Q: An arginine juts from a loop beside a patch of aromatic side chains on the target, a cold shock domain-containing protein from Mesorhizobium jarvisii. The binder is an antibody Fv.

The target sequence is: MRTGVVVTWRGDRGFGFIRPDGGDSSDVFVHISNVIGVDELHVGAKVSFDDGVSERTGRPEARNVRLAN

The starting heavy and light chains are: VH: QVQLLESGAVLARPGTSVKISCKASGFTSPLRYMHWVKQRPGQGLEWIGGNSYSSGTIMYDPKFQGRVTITADTSTSTVFMELSSLRSEDTAVYYCARWVKLRKEYWGQGTLVTVSS VL: DIQMTQSPSSLSASVGDRVTITCKASQDIDGFLSWYQQKPEKAPKSLIYYADRLDDGVPSRFSGSGSGTDYTLTISSLQPEDFATYYCLQGYGSSDTFGGGTKVEIK

Computed backbone of the complex, before any changes:
Amino acid sequence: MRTGVVVTWRGDRGFGFIRPDGGDSSDVFVHISNVIGVDELHVGAKVSFDDGVSERTGRPEARNVRLAN
Amino acid sequence: QVQLLESGAVLARPGTSVKISCKASGFTSPLRYMHWVKQRPGQGLEWIGGNSYSSGTIMYDPKFQGRVTITADTSTSTVFMELSSLRSEDTAVYYCARWVKLRKEYWGQGTLVTVSS
Amino acid sequence: DIQMTQSPSSLSASVGDRVTITCKASQDIDGFLSWYQQKPEKAPKSLIYYADRLDDGVPSRFSGSGSGTDYTLTISSLQPEDFATYYCLQGYGSSDTFGGGTKVEIK
């Protein structure tokens, strides 16, 4: 479980990117289907998430994404 | 009742401008992620421009850049598309749409613009 | 700009046939492909989003598949109400792009 900030959100297609806290990590892709508790994210939102892998693409993605503090 | 209702058909001359409207009703956030799509008679769909990002940024297809302006009036829940320097190939039906993932997409009924001399 | 090549441009089929329609993107669009149905004189209707997710109220005979650059819409058993033109739309790039359309005619 990591935390980060949403830095990009394309709401019409339901995807964006999370910048992990701590500095040196690449931004992590997030799809709205992996977001829990809300039906949209916004740039600047603080989130908690798990690292995962897309079954469709084999690429890294955020899982169990929730608004944090 | 949720709907997008577009303004009526327009007959215009080449070189002039047209501004068409799309009124959103029944939505809790009616103006977010609004887009415009062109369809010439007997032809396919073309994306013109719209709001894809939560920041509110409006993007335009390069083919329309410089001739199209998309605006909104939040007090009337209405989105506008203005197309200038009209040409004969601008004769088309123009749709507004609201695209939000995990939510039902909505489309206006279309506005016919006819450009003739 | 991301180009979308949709094929075939038209087809004729009988009720009950399996129909497949393809879209190929000029670059990887990471599954951000939607499918739309349009009947004559009507606005388009959303069928599939995110490559393989059915929109609400869409019959289960419709399905989507694909990844990367190659995507497919399948109608498993064509019904009379499926006479329409179908479009794909990529939503990955800074400009959205429709495919050229596929007109499905029922014999």

How do they meet?

A: Every structure and binding effect here is a model prediction, not an experimental finding. Numbering runs sequentially along each chain, without an antibody scheme. That arginine is target Arg13, and the heavy chain mainly holds the stretch from target Trp9 to Arg13. The light chain covers target Phe15, Phe29 and His31, and reaches target Arg10, Arg56 and Arg59. This design is the first template, and any variant that improves on the template replaces it.

Q: Is heavy Ser52Glu tolerated without loss of affinity?

A: No, predicted affinity is lost. In CDR-H2, heavy Ser52 lies against target Arg10, hydrogen-bonds to target Asp12, and pairs its backbone with those of target Gly11 and Asp12. The variant has no reliable pose, so its contacts are unknown. A longer, negative side chain plausibly crowds this turn and repels the aspartate.

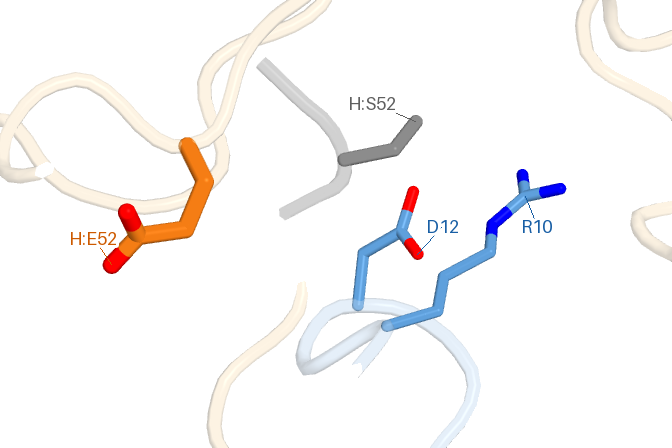
Heavy Ser52Glu is laid onto the template's pose, with the old side chain gray, the new one orange, and target Arg10 and Asp12 blue. Throughout, dashed lines are the polar contacts of just the one model drawn; the text goes by what most predictions agree on, which may be fewer bonds.

Q: Does heavy Ser52Tyr bind less or more avidly than the template?

A: Less avidly, by prediction. Again the model settles on no dependable pose. Tyrosine is uncharged, which suggests that bulk, or losing the serine's hydrogen bond, is enough to hurt here.

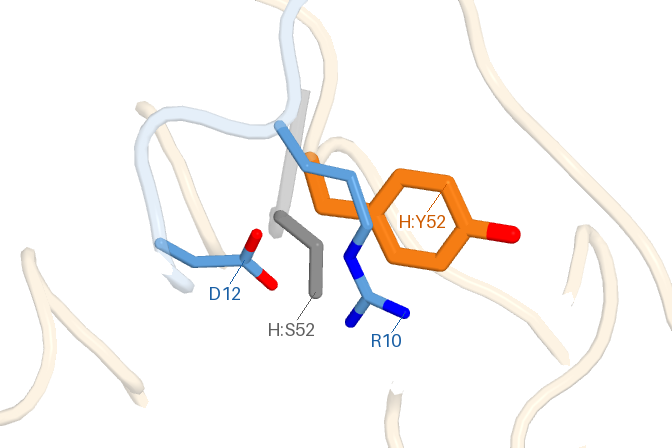
Heavy Ser52Tyr is shown with target Arg10 and Asp12.

Q: Is light Ala51Tyr a stronger binder than the template?

A: No, it is predicted to be weaker. Light Ala51, in CDR-L2, only grazes target Arg56. The variant cannot be placed with confidence, so a lack of room for the ring is only a guess.

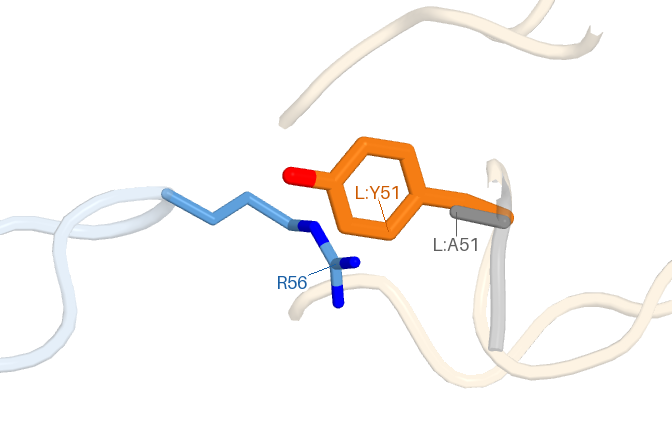
Light Ala51Tyr is laid onto the template's pose beside target Arg56.

Q: Which label fits light Asp30Asn: beneficial, detrimental or neutral?

A: Beneficial, in the model. Light Asp30, in CDR-L1, forms a salt bridge with target Arg59. Asparagine, similar in size but neutral, hydrogen-bonds to that arginine and rests against it. Elsewhere, heavy Lys101 gains a backbone hydrogen bond with target Asp12. Light Asp28 already pairs with target Arg59, so a second negative charge may not repay the cost of shedding its water. This variant becomes the template.

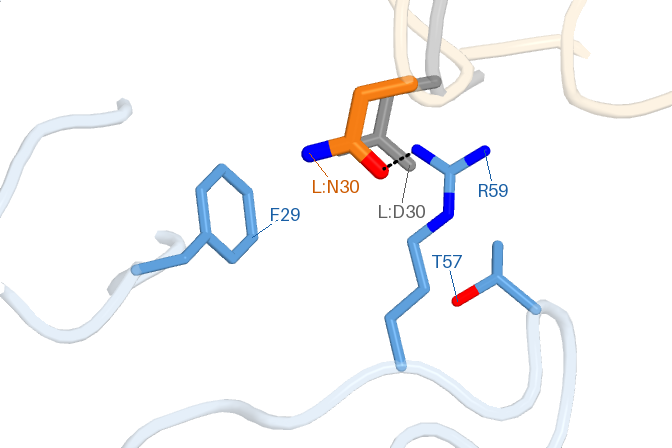
Light Asp30Asn is shown with target Phe29, Thr57 and Arg59.

Q: Is complex formation favoured or disfavoured by heavy Val100Thr?

A: Neither; predicted binding is about the same. At this CDR-H3 position, both valine and threonine just brush target Gly11 and Asp12. Their shapes are alike, and the added hydroxyl appears to find no partner on the target. The template keeps valine.

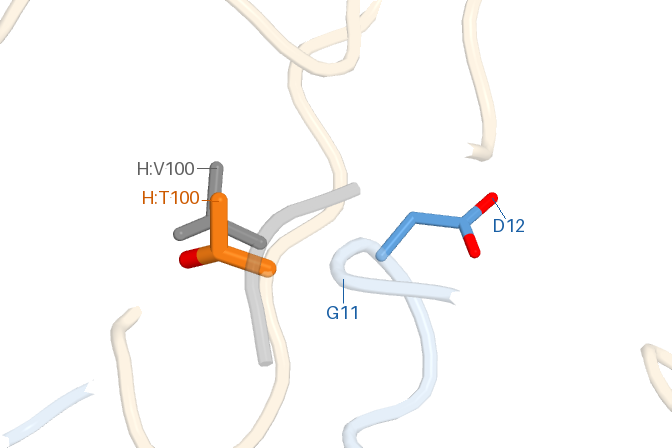
Heavy Val100Thr is shown with target Gly11 and Asp12.

Q: With light Asn30 in place, is heavy Ser52Tyr tolerated without loss of affinity?

A: No, computed affinity drops, and this time there is a pose to read. The tyrosine leans on target Arg10 and Asp12 and keeps the backbone bond with target Gly11, but both of the serine's hydrogen bonds with target Asp12 disappear. Light Asn30 also loses its hydrogen bond to target Arg59. Extra packing seems a poor exchange for the serine's close polar fit.

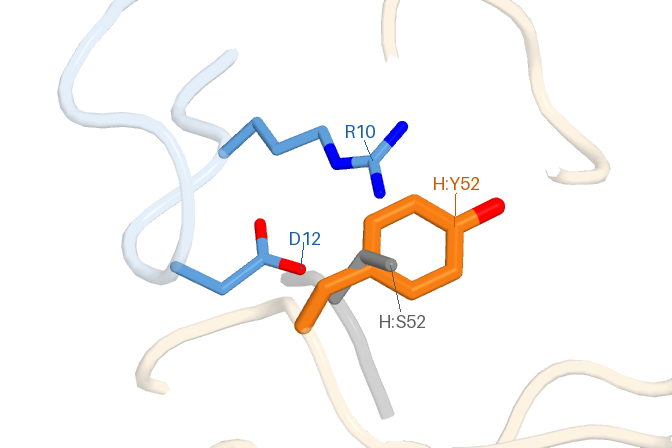
Heavy Ser52Tyr, made on the light Asn30 template, is shown with target Arg10 and Asp12.

Q: Does light Gly31Ile bind less or more avidly than the template?

A: More avidly, the model predicts. Light Gly31, in CDR-L1, hardly reaches target Arg56, whereas isoleucine packs against it. Light Tyr50 gives up its own packing on that arginine and gains hydrogen bonds to target His31 and the backbone of target Arg13. Light Asn30 loses its hydrogen bond to target Arg59, and light Phe32 its contact with target Arg13.

Arginine has a hydrocarbon stem that suits a nonpolar neighbour, and the new packing and tyrosine bonds presumably outweigh the losses. The template now carries light Asp30Asn/Gly31Ile.

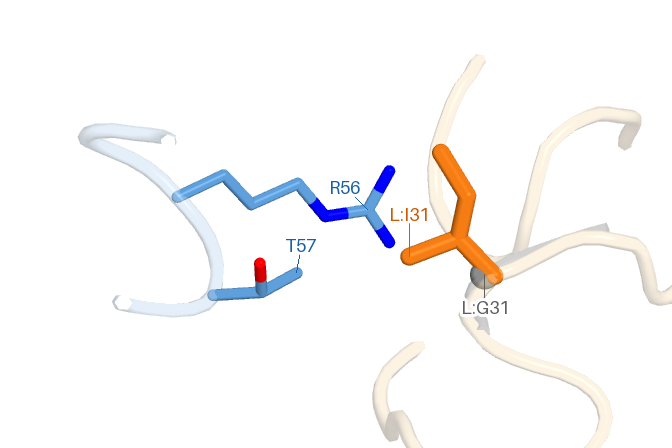
Light Gly31Ile is shown with target Arg56 and Thr57.

Q: Is heavy Trp99Ile a stronger binder than the template?

A: Yes, it is modelled as stronger. Heavy Trp99, in CDR-H3, lies against target Arg13, while the smaller isoleucine contacts both target Asp12 and Arg13. Heavy Leu102 shifts from target Ile32 to target Arg13, light Phe32 regains its contact with that arginine, and heavy Arg32 forms a salt bridge with target Glu40. Removing the broad ring may let the neighbours close around the target loop. This change joins the template.

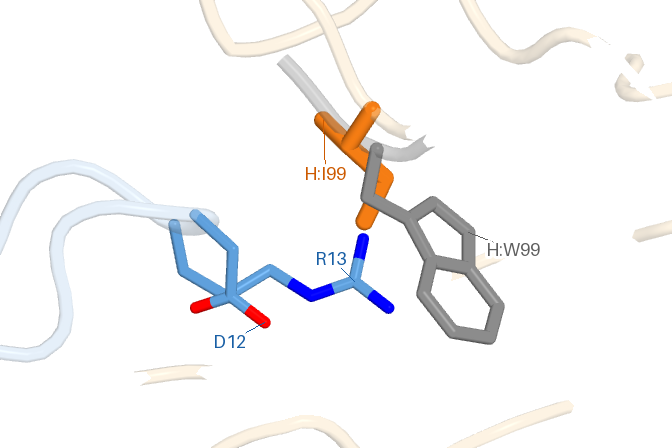
Heavy Trp99Ile is shown with target Asp12 and Arg13.

Q: Is light Ile31Trp beneficial, detrimental or neutral?

A: Detrimental, with a large predicted loss. Tryptophan keeps the contact with target Arg56 and adds target Thr57. However, light Tyr50 returns to packing against target Arg56 and loses its hydrogen bonds to target His31 and Arg13, while light Asn30 comes away from target Arg59. The bigger residue touches more of the target but apparently unsettles its neighbours.

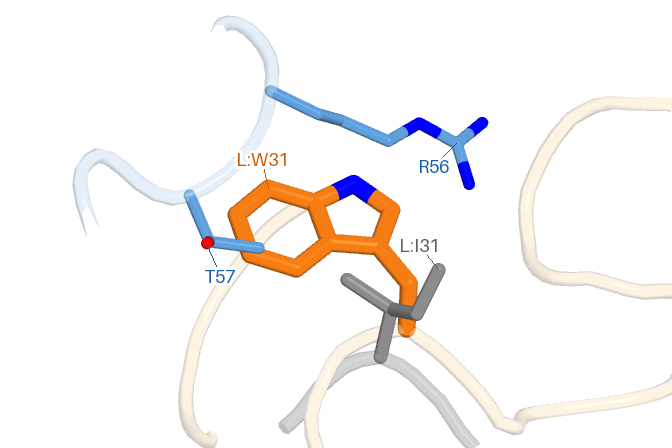
Light Ile31Trp is shown with target Arg56 and Thr57.

Q: Does light Tyr50Phe favour or disfavour complex formation?

A: It disfavours it, by prediction. In CDR-L2, phenylalanine retains the packing on target His31 and the bond from its own backbone to target Arg56. Without the hydroxyl, the hydrogen bonds to target His31 and the Arg13 backbone vanish. Heavy Ser52 also loses a hydrogen bond to target Arg10. Since only the hydroxyl is removed, its bonds probably matter.

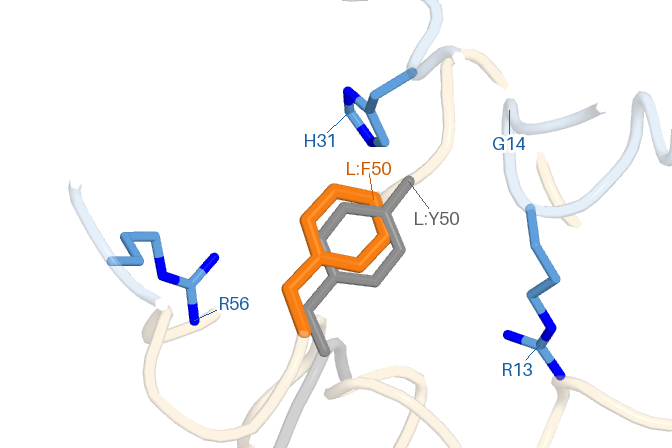
Light Tyr50Phe is shown with target Arg13, Gly14, His31 and Arg56.

Q: Is light Tyr92Asn tolerated without loss of affinity?

A: No, predicted affinity falls sharply. Light Tyr92, in CDR-L3, rests against target Phe15, whereas asparagine only skims target Arg10 and Phe15. Target Arg13 also loses its packing with heavy Leu102 and light Phe32, and its salt bridge with heavy Glu105. A short polar group is poor cover for an exposed aromatic ring, and the disturbance seems to spread to the adjoining loop.

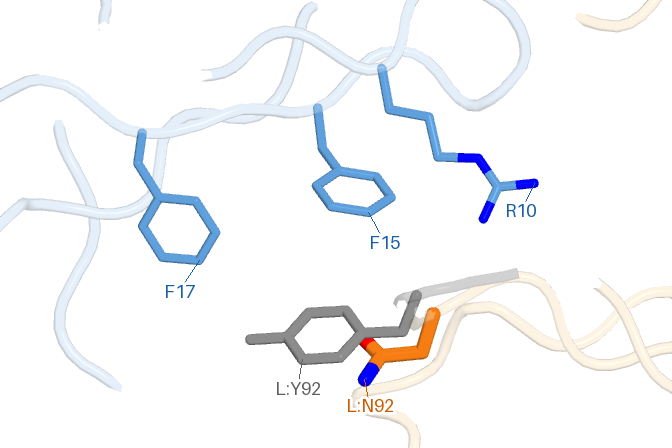
Light Tyr92Asn is shown with target Arg10, Phe15 and Phe17.

Q: Does heavy Leu102Val bind less or more avidly than the template?

A: About equally avidly, in the model. Valine preserves this CDR-H3 position's contact with target Arg13. The salt bridge from heavy Glu105 to that arginine is lost, which suggests that this bridge alone is not decisive. Leucine stays.

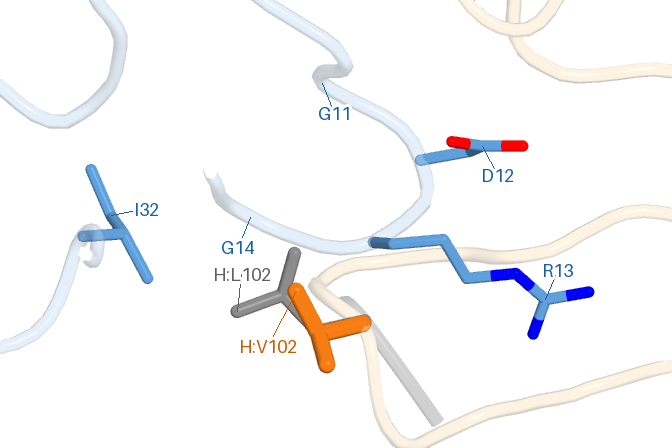
Heavy Leu102Val is shown with target Gly11, Asp12, Arg13, Gly14 and Ile32.

Q: Is light Phe32Ser a stronger binder than the template?

A: No, it is predicted to be far weaker. Light Phe32, in CDR-L1, spans target Arg13, Phe15, Phe29 and His31, while serine makes only faint contact with target Arg13 and Phe15. Light Ile31 picks up target Thr57, but heavy Tyr53 leaves target Trp9, heavy Ser54 loses its bond to the backbone of target Leu41, and heavy Glu105 loses its salt bridge. The likeliest cause is that the target's aromatic patch is left uncovered.

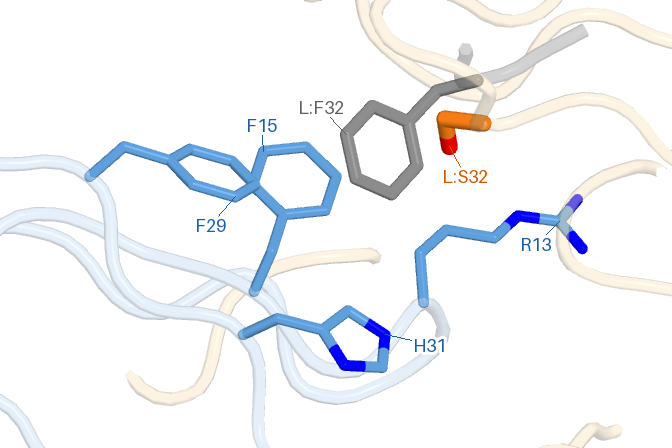
Light Phe32Ser is shown with target Arg13, Phe15, Phe29 and His31.

Q: Choose one label for heavy Leu102Gly: beneficial, detrimental or neutral.

A: Neutral, as computed. The leucine's packing on target Arg13 gives way to glancing contact with target Gly11, Asp12 and Arg13. Heavy Tyr33 gains packing on target Glu40, while heavy Tyr53 and Ser54 lose their respective contacts with target Trp9 and Leu41. Taken with the valine result, this implies that the side chain here contributes little overall. The template is unchanged.

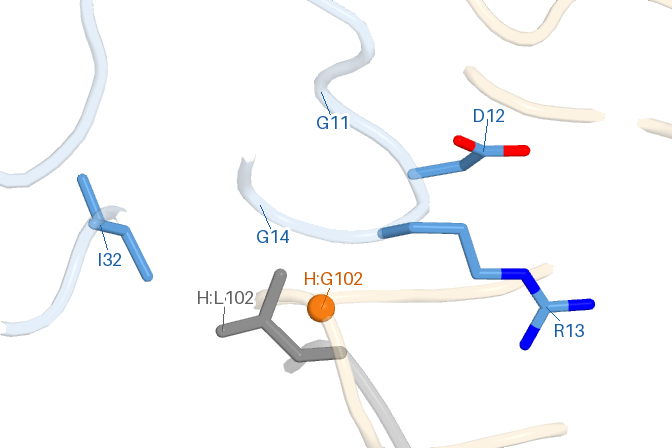
Heavy Leu102Gly is shown with target Gly11, Asp12, Arg13, Gly14 and Ile32.

Q: Is complex formation favoured or disfavoured by heavy Thr57Glu?

A: Neither; it is expected to be essentially unaffected. This CDR-H2 position makes no consistent contact with the target as either residue, so the added charge probably sits too far away to matter. Threonine stays.

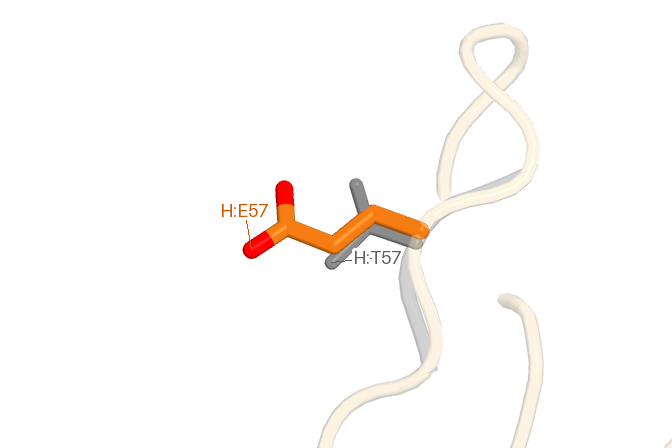
Heavy Thr57Glu is shown with no target residue near enough to draw.

Q: Which design is best overall?

A: The one with light Asp30Asn/Gly31Ile and heavy Trp99Ile. It is predicted to bind far better than the starting design, and its interface is modelled with confidence.

Its sequence is: VH: QVQLLESGAVLARPGTSVKISCKASGFTSPLRYMHWVKQRPGQGLEWIGGNSYSSGTIMYDPKFQGRVTITADTSTSTVFMELSSLRSEDTAVYYCARIVKLRKEYWGQGTLVTVSS VL: DIQMTQSPSSLSASVGDRVTITCKASQDINIFLSWYQQKPEKAPKSLIYYADRLDDGVPSRFSGSGSGTDYTLTISSLQPEDFATYYCLQGYGSSDTFGGGTKVEIK

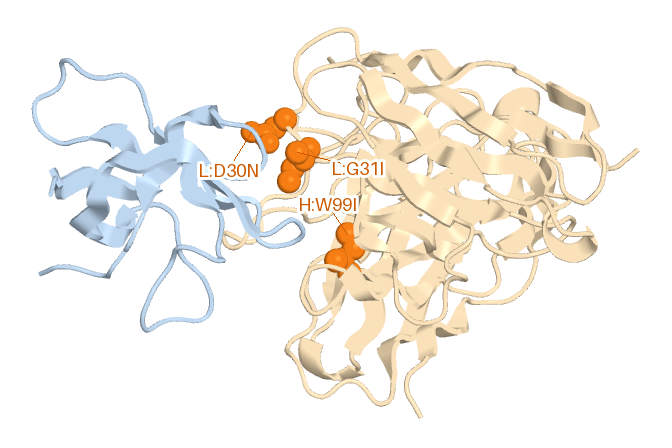
The final complex has the target pale blue and the binder pale orange, with light Asn30, light Ile31 and heavy Ile99 as orange spheres.

Q: What does this target want from a binder?

A: The predictions favour aromatic cover for its aromatic patch: light Phe32 across target Phe15, Phe29 and His31, and light Tyr92 against target Phe15. They also favour tyrosine at light 50, whose hydroxyl links target His31 to the backbone of target Arg13.

Beside the target's arginines, they favour moderate size and close fit. That means isoleucine at light 31 against target Arg56, isoleucine at heavy 99 against target Asp12 and Arg13, and neutral asparagine at light 30 by target Arg59, where light Asp28 supplies the charge. At heavy 52 they favour a small serine that hydrogen-bonds with the target's turn.

They argue against bulk at heavy 52 and light 51, tryptophan at light 31 or heavy 99, and small polar replacements for the rings at light 32 and 92. Heavy 57, 100 and 102 accept the changes tried, with no predicted gain.